A minibinder and its variants against a response regulator receiver domain

The target was a response regulator receiver domain-containing protein from Ekhidna, and the sequence used may represent a single domain of it.

Target sequence: MSKEYQYLIIEDDPAFVEILKVIMAKVPEMKLIGISDNTVDAAKRIDMDKPEVLLLDINISGLEGPEVLEISEHKPLTIVISSHPEEVMDNYDVEYVAFIQKPLKNAEQLVNAIHKCINLI

The starting design was a minibinder of 71 residues: QSKSLDGYTPEERRAELEERRRSVGNALGFLANEIYQAERRGAPRAELDYLRDVFRKNFAIMLEVRAQLAQ

Predicted complex (target, then binder):
């Protein structure tokens, strides 16, 4: 019945990480495998554990976030969540399922994006 | 928990603290709404205790940021 999928968070803001966890608890199919605030650790986790989904903030320690996907061999289904406009993604050669602009007022936008990801798995 | 501000100029320190204030303020607003909705649907005590704990931790961070901005 319930399939369990793995997701990774790349985010350096502890307050926002807690918000992501609150939202993701609404989708019990998704199991958090880790939280990373640096690109080397995140890329290693992606290739080692091969999570199905990535929640990516593009401004960790100065725009290093999307670089993780340029480094990793495995490419998870990616939801970009950022206070920056979506056009900043033009600087990177990465694909993503959804872009969500901060701040999040409620869980709806992220839950919908996660269900999109699940449908593509 | 706060990231270190070592090496910041006074202007950079203030800008970072104001960004932290905005971020934590947004988190508190989101959590207040989540608590309100959970109370309305009669959520289990464990869920309410979890949400209230997350709120309290973020409120403590807000107080610390405000104190640092007052310096």
């Amino acid at each position: 019945m319930s399939k369990e999928y793995q997701y990774l968070i790349i985010e350096d803001d502890p307050a926002f990480v807690e918000i992501l966890k609150v939202i993701m608890a609404k989708v019990p199919e998704m199991k958090l495998i880790g939280i990373s605030d640096n690109t080397v650790d995140a890329a290693k986790r992606i290739d080692m554990d091969k999570p199905e989904v990535l929640l990516l903030d593009i401004n960790i320690s100065g725009l290093e976030g999307p670089e993780v996907l340029e480094i990793s061999e495995h490419k998870p289904l990616t939801i970009v969540i950022s206070s920056h406009p979506e056009e900043v993604m033009d600087n990177y050669d990465v694909e993503y399922v959804a872009f969500i602009q901060k701040p999040l007022k409620n869980a709806e936008q992220l839950v919908n994006a996660i269900h999109k990801c699940i449908n593509l798995i | 928990q706060s990231k270190s501000l070592d090496g910041y100029t006074p202007e950079e320190r203030r800008a970072e603290l104001e960004e932290r204030r905005r971020s934590v303020g947004n988190a508190l607003g989101f959590l207040a709404n989540e608590i309100y909705q959970a109370e309305r649907r009669g959520a289990p005590r464990a869920e309410l205790d979890y949400l209230r704990d997350v709120f309290r931790k973020n409120f403590a961070i807000m107080l610390e940021v405000r104190a640092q901005l007052a310096q």

All structures here were predicted, and every change in binding was calculated from them rather than measured.

The starting design lay against the target mainly through its first helix. Binder F30 sat among target I19, V22, I23, K105, N106 and A107, where a nonpolar helical surface meets a loop. Binder A27 and L31 also rested on target I19, and binder N26 on target P103. From the second helix, binder Y50 and L51 reached target V22. Polar contacts bordered this patch: binder S23 formed a hydrogen bond to target D13, while binder K3 and E34 made salt bridges with target D12 and K26, respectively. Each mutant was made from, and compared with, the best design up to that point, called the reference.

1. F30Y, in the binder's first helix, was strongly disfavored by the calculation. The phenyl ring had occupied the site between target I19, V22 and I23 and the stretch from K105 to A107. With tyrosine, the binder could not be placed reliably. The added hydroxyl may have been costly to bury in such nonpolar surroundings.

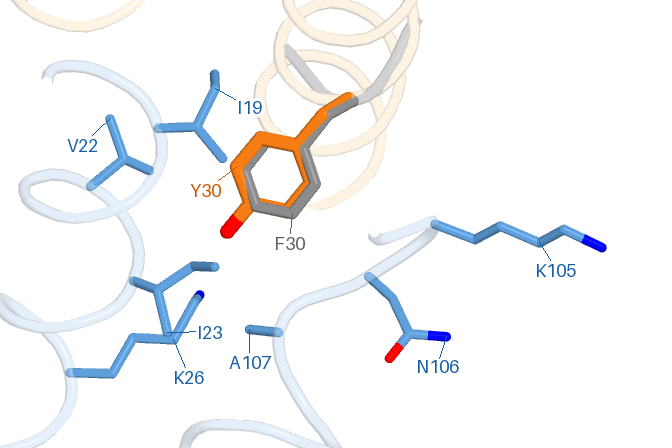
F30Y laid onto the earlier pose near target I19, V22, I23 and K105 to A107, with the old side chain gray, the new one orange and target residues blue. Each close-up shows one of several predicted models, with close polar atoms joined by dashes; some don't hold up in repeat predictions, and the text doesn't count them.

2. Y50V, in the second helix, weakened predicted binding. The tyrosine had lain against target V22, and the mutant's position on the target was uncertain. A short, branched valine probably could not span the distance that the ring had covered.

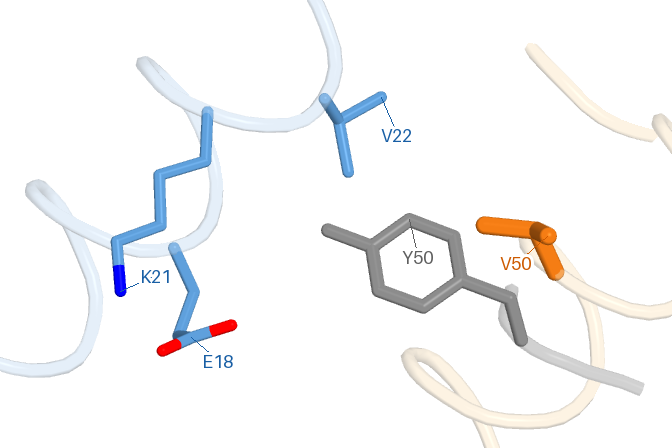
Y50V with target E18, K21 and V22.

3. With N58Q, also in the second helix, predicted binding was much stronger. Asparagine had only grazed target A15, whereas glutamine settled against it, presumably because an extra methylene gave the neutral amide more reach. The gain came even though binder F30 and L51 lost contact with target V22. This mutant became the reference.

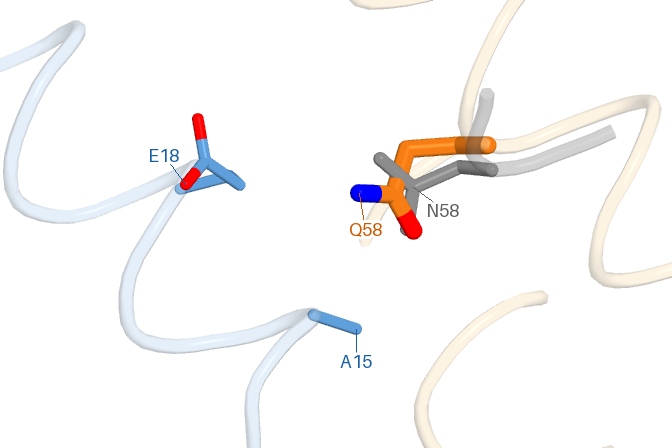
N58Q with target A15 and E18.

4. The first-helix swap L31F was disfavored. Leucine had touched target I19, and phenylalanine spread onto target E18 and V22 as well, but binder N26 lost its contact with target P103. The larger ring may have gained local packing at the expense of the fit farther along the helix.

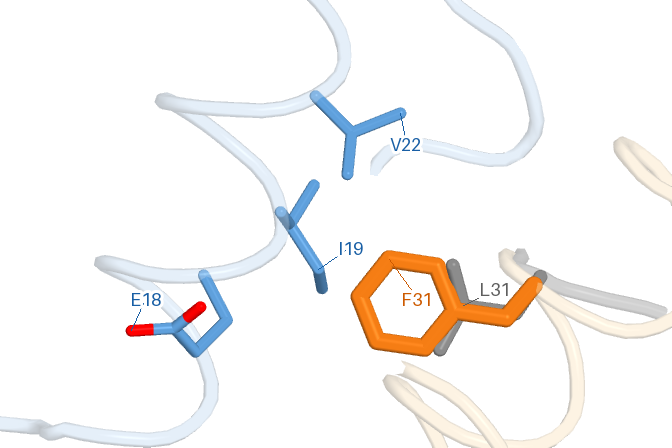
L31F beside target E18, I19 and V22.

5. V54Y, in the second helix, made predicted binding much weaker. Valine had rested on target V22 in the reference, and no dependable arrangement of the complex emerged with tyrosine. The likeliest reading was that the space suited a compact side chain and could not hold an aromatic ring.

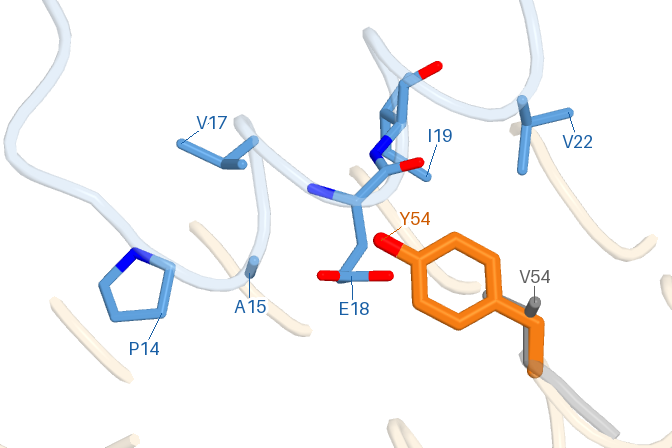
V54Y laid onto the earlier pose, with target residues including A15, E18, I19 and V22.

6. The calculation disfavored S23N in the first helix. Asparagine preserved the serine's hydrogen bond to target D13 and also pressed against that loop residue. The contacts alone did not explain the decline, although the bulkier amide may have fitted less comfortably than a small hydroxyl.

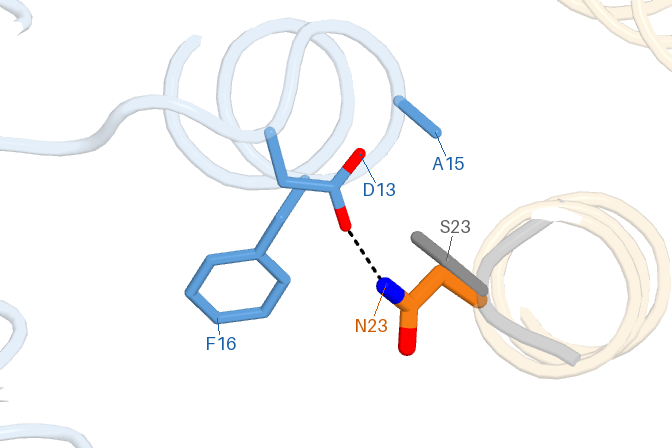
S23N with target D13, A15 and F16.

7. Q58E, in the second helix, was heavily disfavored. Glutamine had lain against target A15, but glutamate left the binding mode in doubt. Since the two side chains are almost the same size, charge was the probable cause: a carboxylate is hard to strip of water and could be repelled by nearby target E18.

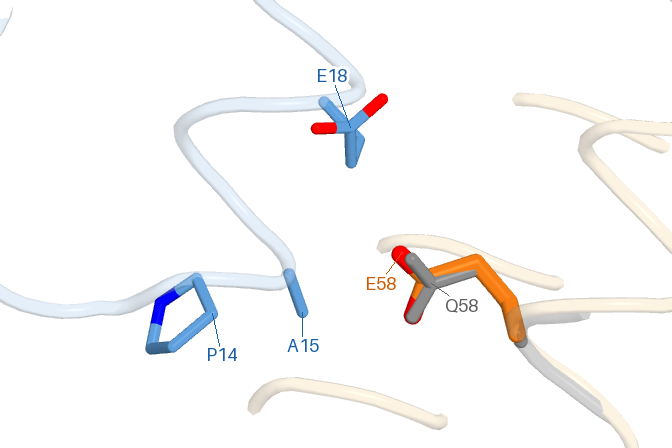
Q58E laid onto the earlier pose, with target P14, A15 and E18.

8. F30Y, now made in the reference carrying Q58, gave much weaker predicted binding. This time tyrosine was modelled against the same target residues as phenylalanine, namely I19, I23, K105 and N106. With the partners unchanged, the penalty plausibly came from confining a hydroxyl without a compensating hydrogen bond.

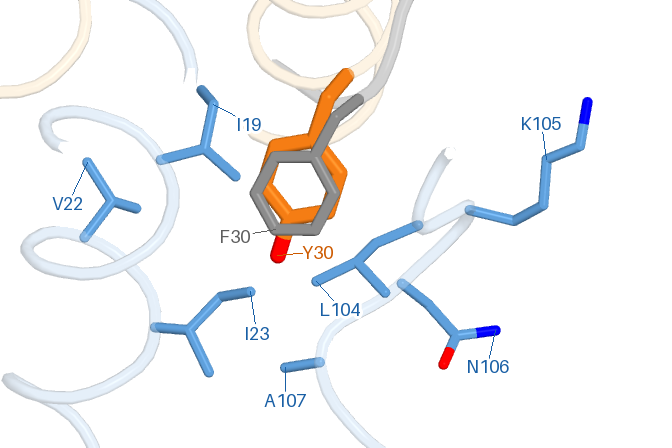
F30Y among target I19, V22, I23 and L104 to A107.

9. E19R, in the first helix, was favored by the calculation. The glutamate had made no lasting contact with the target, while arginine formed a salt bridge with target D13, and binder F30 regained target V22. A long, positive side chain appeared to suit this acidic loop better than a negative one. The mutant, carrying R19 and Q58, became the reference.

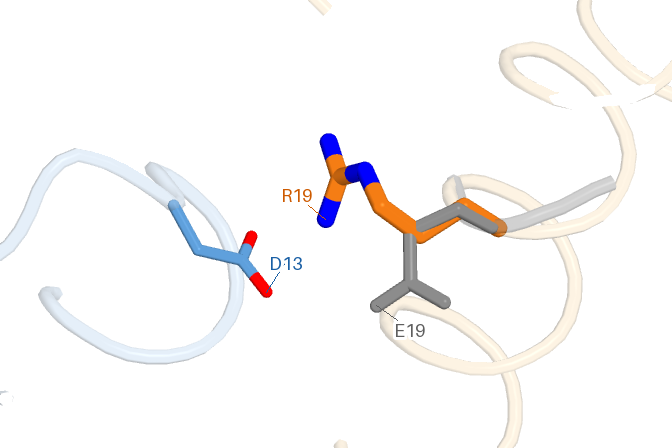
E19R with target D13.

10. Predicted binding was far weaker after F30K. The ring had been enclosed by target I19, V22, I23, K105 and N106, and the lysine mutant had no well-defined placement. The swap probably both removed a broad nonpolar surface and put a charge where water could scarcely reach it.

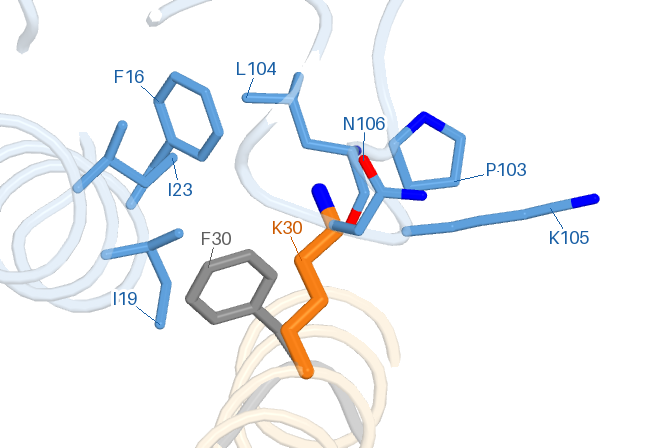
F30K laid onto the earlier pose, with target F16, I19, I23 and P103 to N106.

11. A15E, in the binder's first helix, left predicted binding about the same. Neither alanine nor glutamate engaged the target steadily, so the added charge presumably stayed in solvent. The swap was not kept.

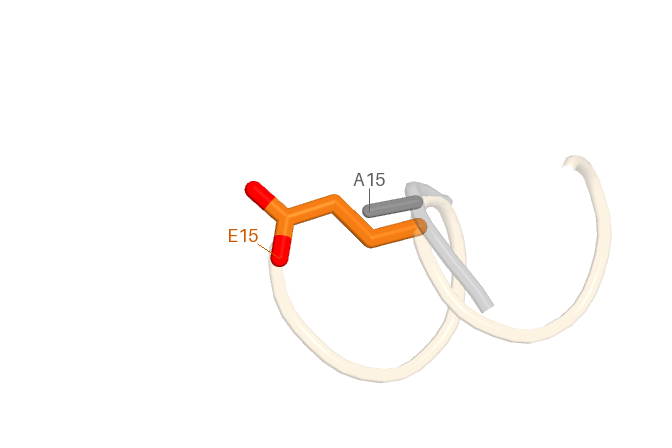
The binder swap A15E, with no target residue close enough to be drawn.

12. The calculation was essentially indifferent to K3A, in the binder's N-terminal loop. The lysine, paired with target D12 in the starting design, only brushed target D12, D37 and S61 in this reference, and alanine made no persistent contact. So loose an interaction seemed to contribute little. The reference retained K3.

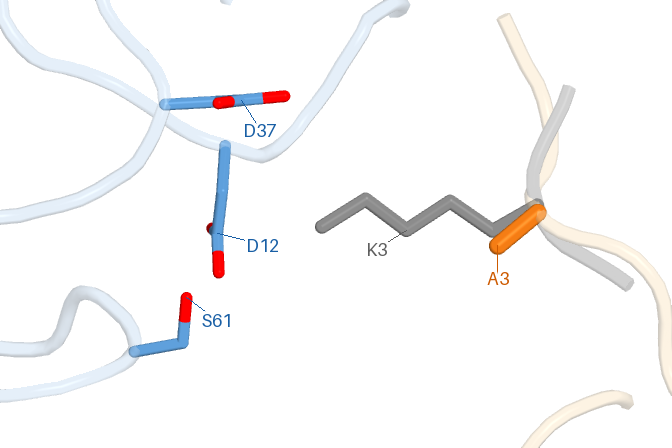
K3A with target D12, D37 and S61.

13. V24F, in the first helix, was neither favored nor disfavored. Phenylalanine lay against target A15, which valine had scarcely reached. Binder A27 also met that residue, and binder N33 and Q58 gained hydrogen bonds to the backbone of target K105 and A15, respectively. However, binder R19 lost its salt bridge with target D13, and binder F30 lost target V22. Gains and losses may have cancelled, and the reference stood.

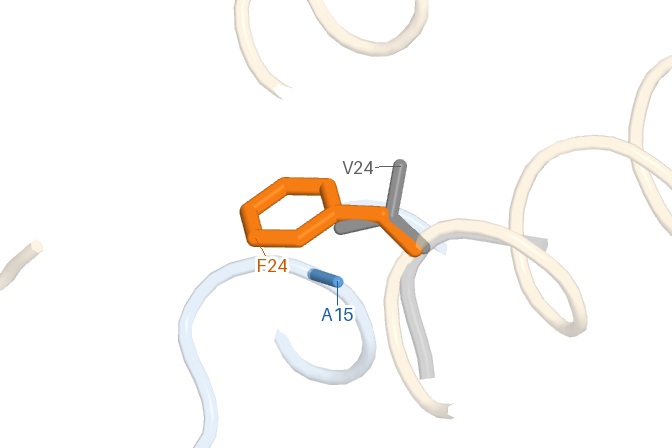
V24F with target A15.

14. F30L greatly weakened predicted binding. Leucine kept target I19 and N106 and picked up L104, but gave up V22, I23 and K105. Elsewhere, binder K3 paired with target D12, binder N26 formed a hydrogen bond to the backbone of target L104, and binder L31 reached target V22. These additions did not make up the difference, suggesting that the site needed the size and flat shape of a phenyl ring as well as its nonpolar character.

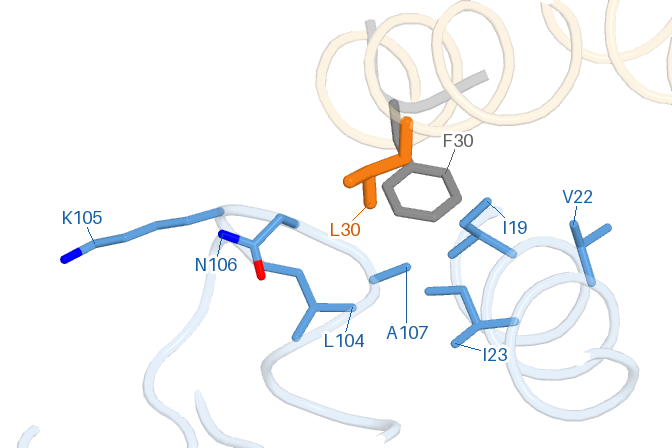
F30L among target I19, V22, I23 and L104 to A107.

15. The calculation strongly disfavored A27I in the first helix. Alanine had sat against target I19. Isoleucine touched target A15 too, while binder F30 lost target V22. A branched side chain at this close approach probably held the helix away from the target.

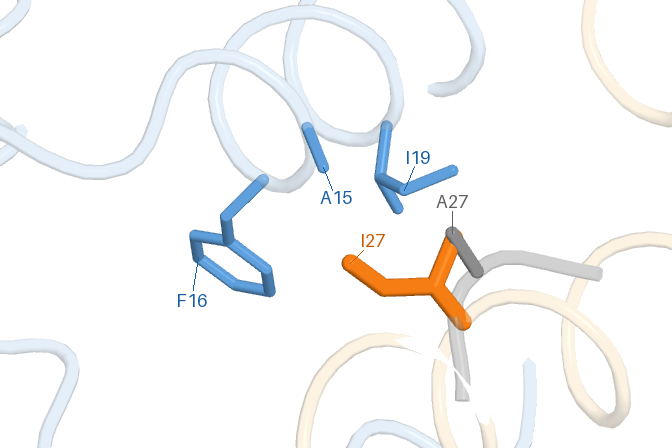
A27I with target A15, F16 and I19.

16. S23N, repeated with binder R19 present, weakened predicted binding. As before, asparagine retained the hydrogen bond to target D13 and added packing against it, but here the R19 salt bridge to that aspartate disappeared. Crowding around target D13 would fit both results, whereas the lost bridge could not account for the earlier one.

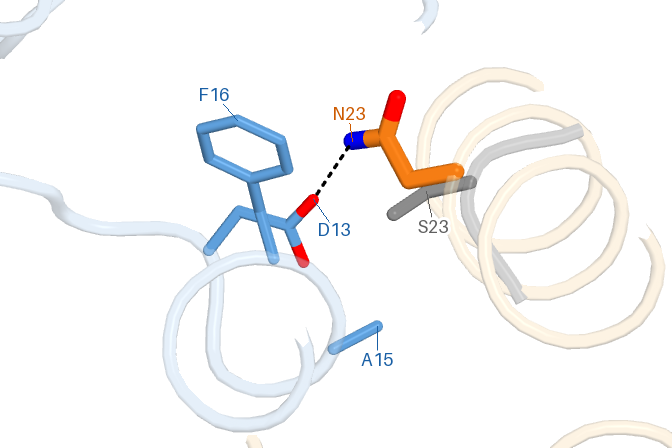
S23N beside target D13, A15 and F16.

17. With A27W, predicted binding was much weaker. Where alanine had touched only target I19, tryptophan also reached target F16, I23 and L104, and the binder moved on the target. Binder L31 gained target V22, and target E18 acquired a hydrogen bond from binder Y50 and packing from binder V54. In exchange, binder R19 and S23 let go of target D13, and binder N26 left target P103. As with isoleucine, bulk here seemed to disturb the seating of the helix.

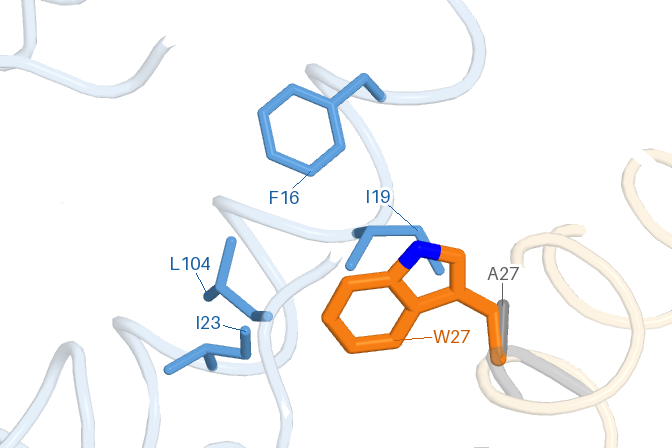
A27W with target F16, I19, I23 and L104, the old binder laid onto the new pose.

18. S2W, in the N-terminal loop, strengthened predicted binding. Serine had no stable partner, whereas tryptophan lay across target D13, P14 and A15, where a loop enters a helix. At the edge of the interface, the broad indole could probably cover more surface without displacing the central contacts. The swap was kept.

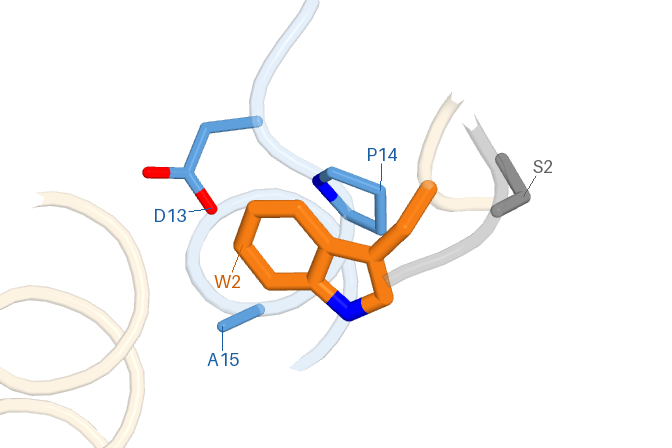
S2W with target D13, P14 and A15.

The best design of the series combined S2W, E19R and N58Q. Its interface was modelled with confidence, and its predicted binding was much stronger than that of the starting design.

Final sequence: QWKSLDGYTPEERRAELERRRRSVGNALGFLANEIYQAERRGAPRAELDYLRDVFRKQFAIMLEVRAQLAQ

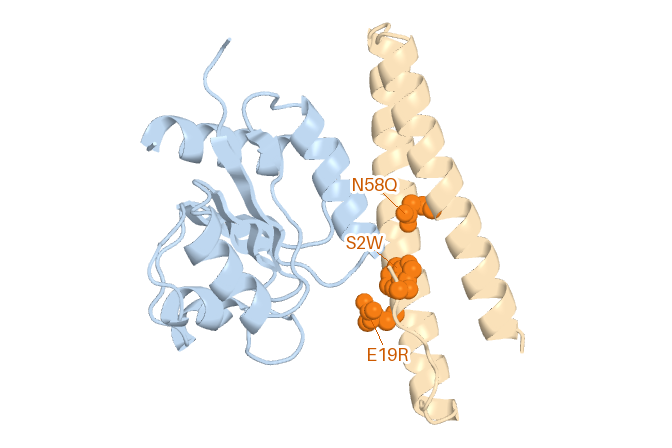
The whole final complex, with the target pale blue, the binder pale orange and the side chains that differ from the start as orange spheres.

Against this target, the predictions favored a closely fitted nonpolar center over target I19, V22 and I23. Binder position 30 called for phenylalanine, with tyrosine, leucine and lysine all strongly disfavored, and position 27 for a side chain as small as alanine. Leucine at 31 and valine at 54 were preferred to the aromatic rings tried there, while tyrosine at 50 was preferred to the shorter valine.

Around target D13 to A15, the predictions favored a positive arginine at binder position 19, a small hydrogen-bonding serine at 23, a neutral glutamine at 58 and a broad tryptophan at 2. The swaps at binder positions 3, 15 and 24 made little difference. The changes to avoid were charge or a hydroxyl at 30, a negative charge at 58, and added bulk at 23, 27, 31 or 54, even where the larger residue touched more of the target.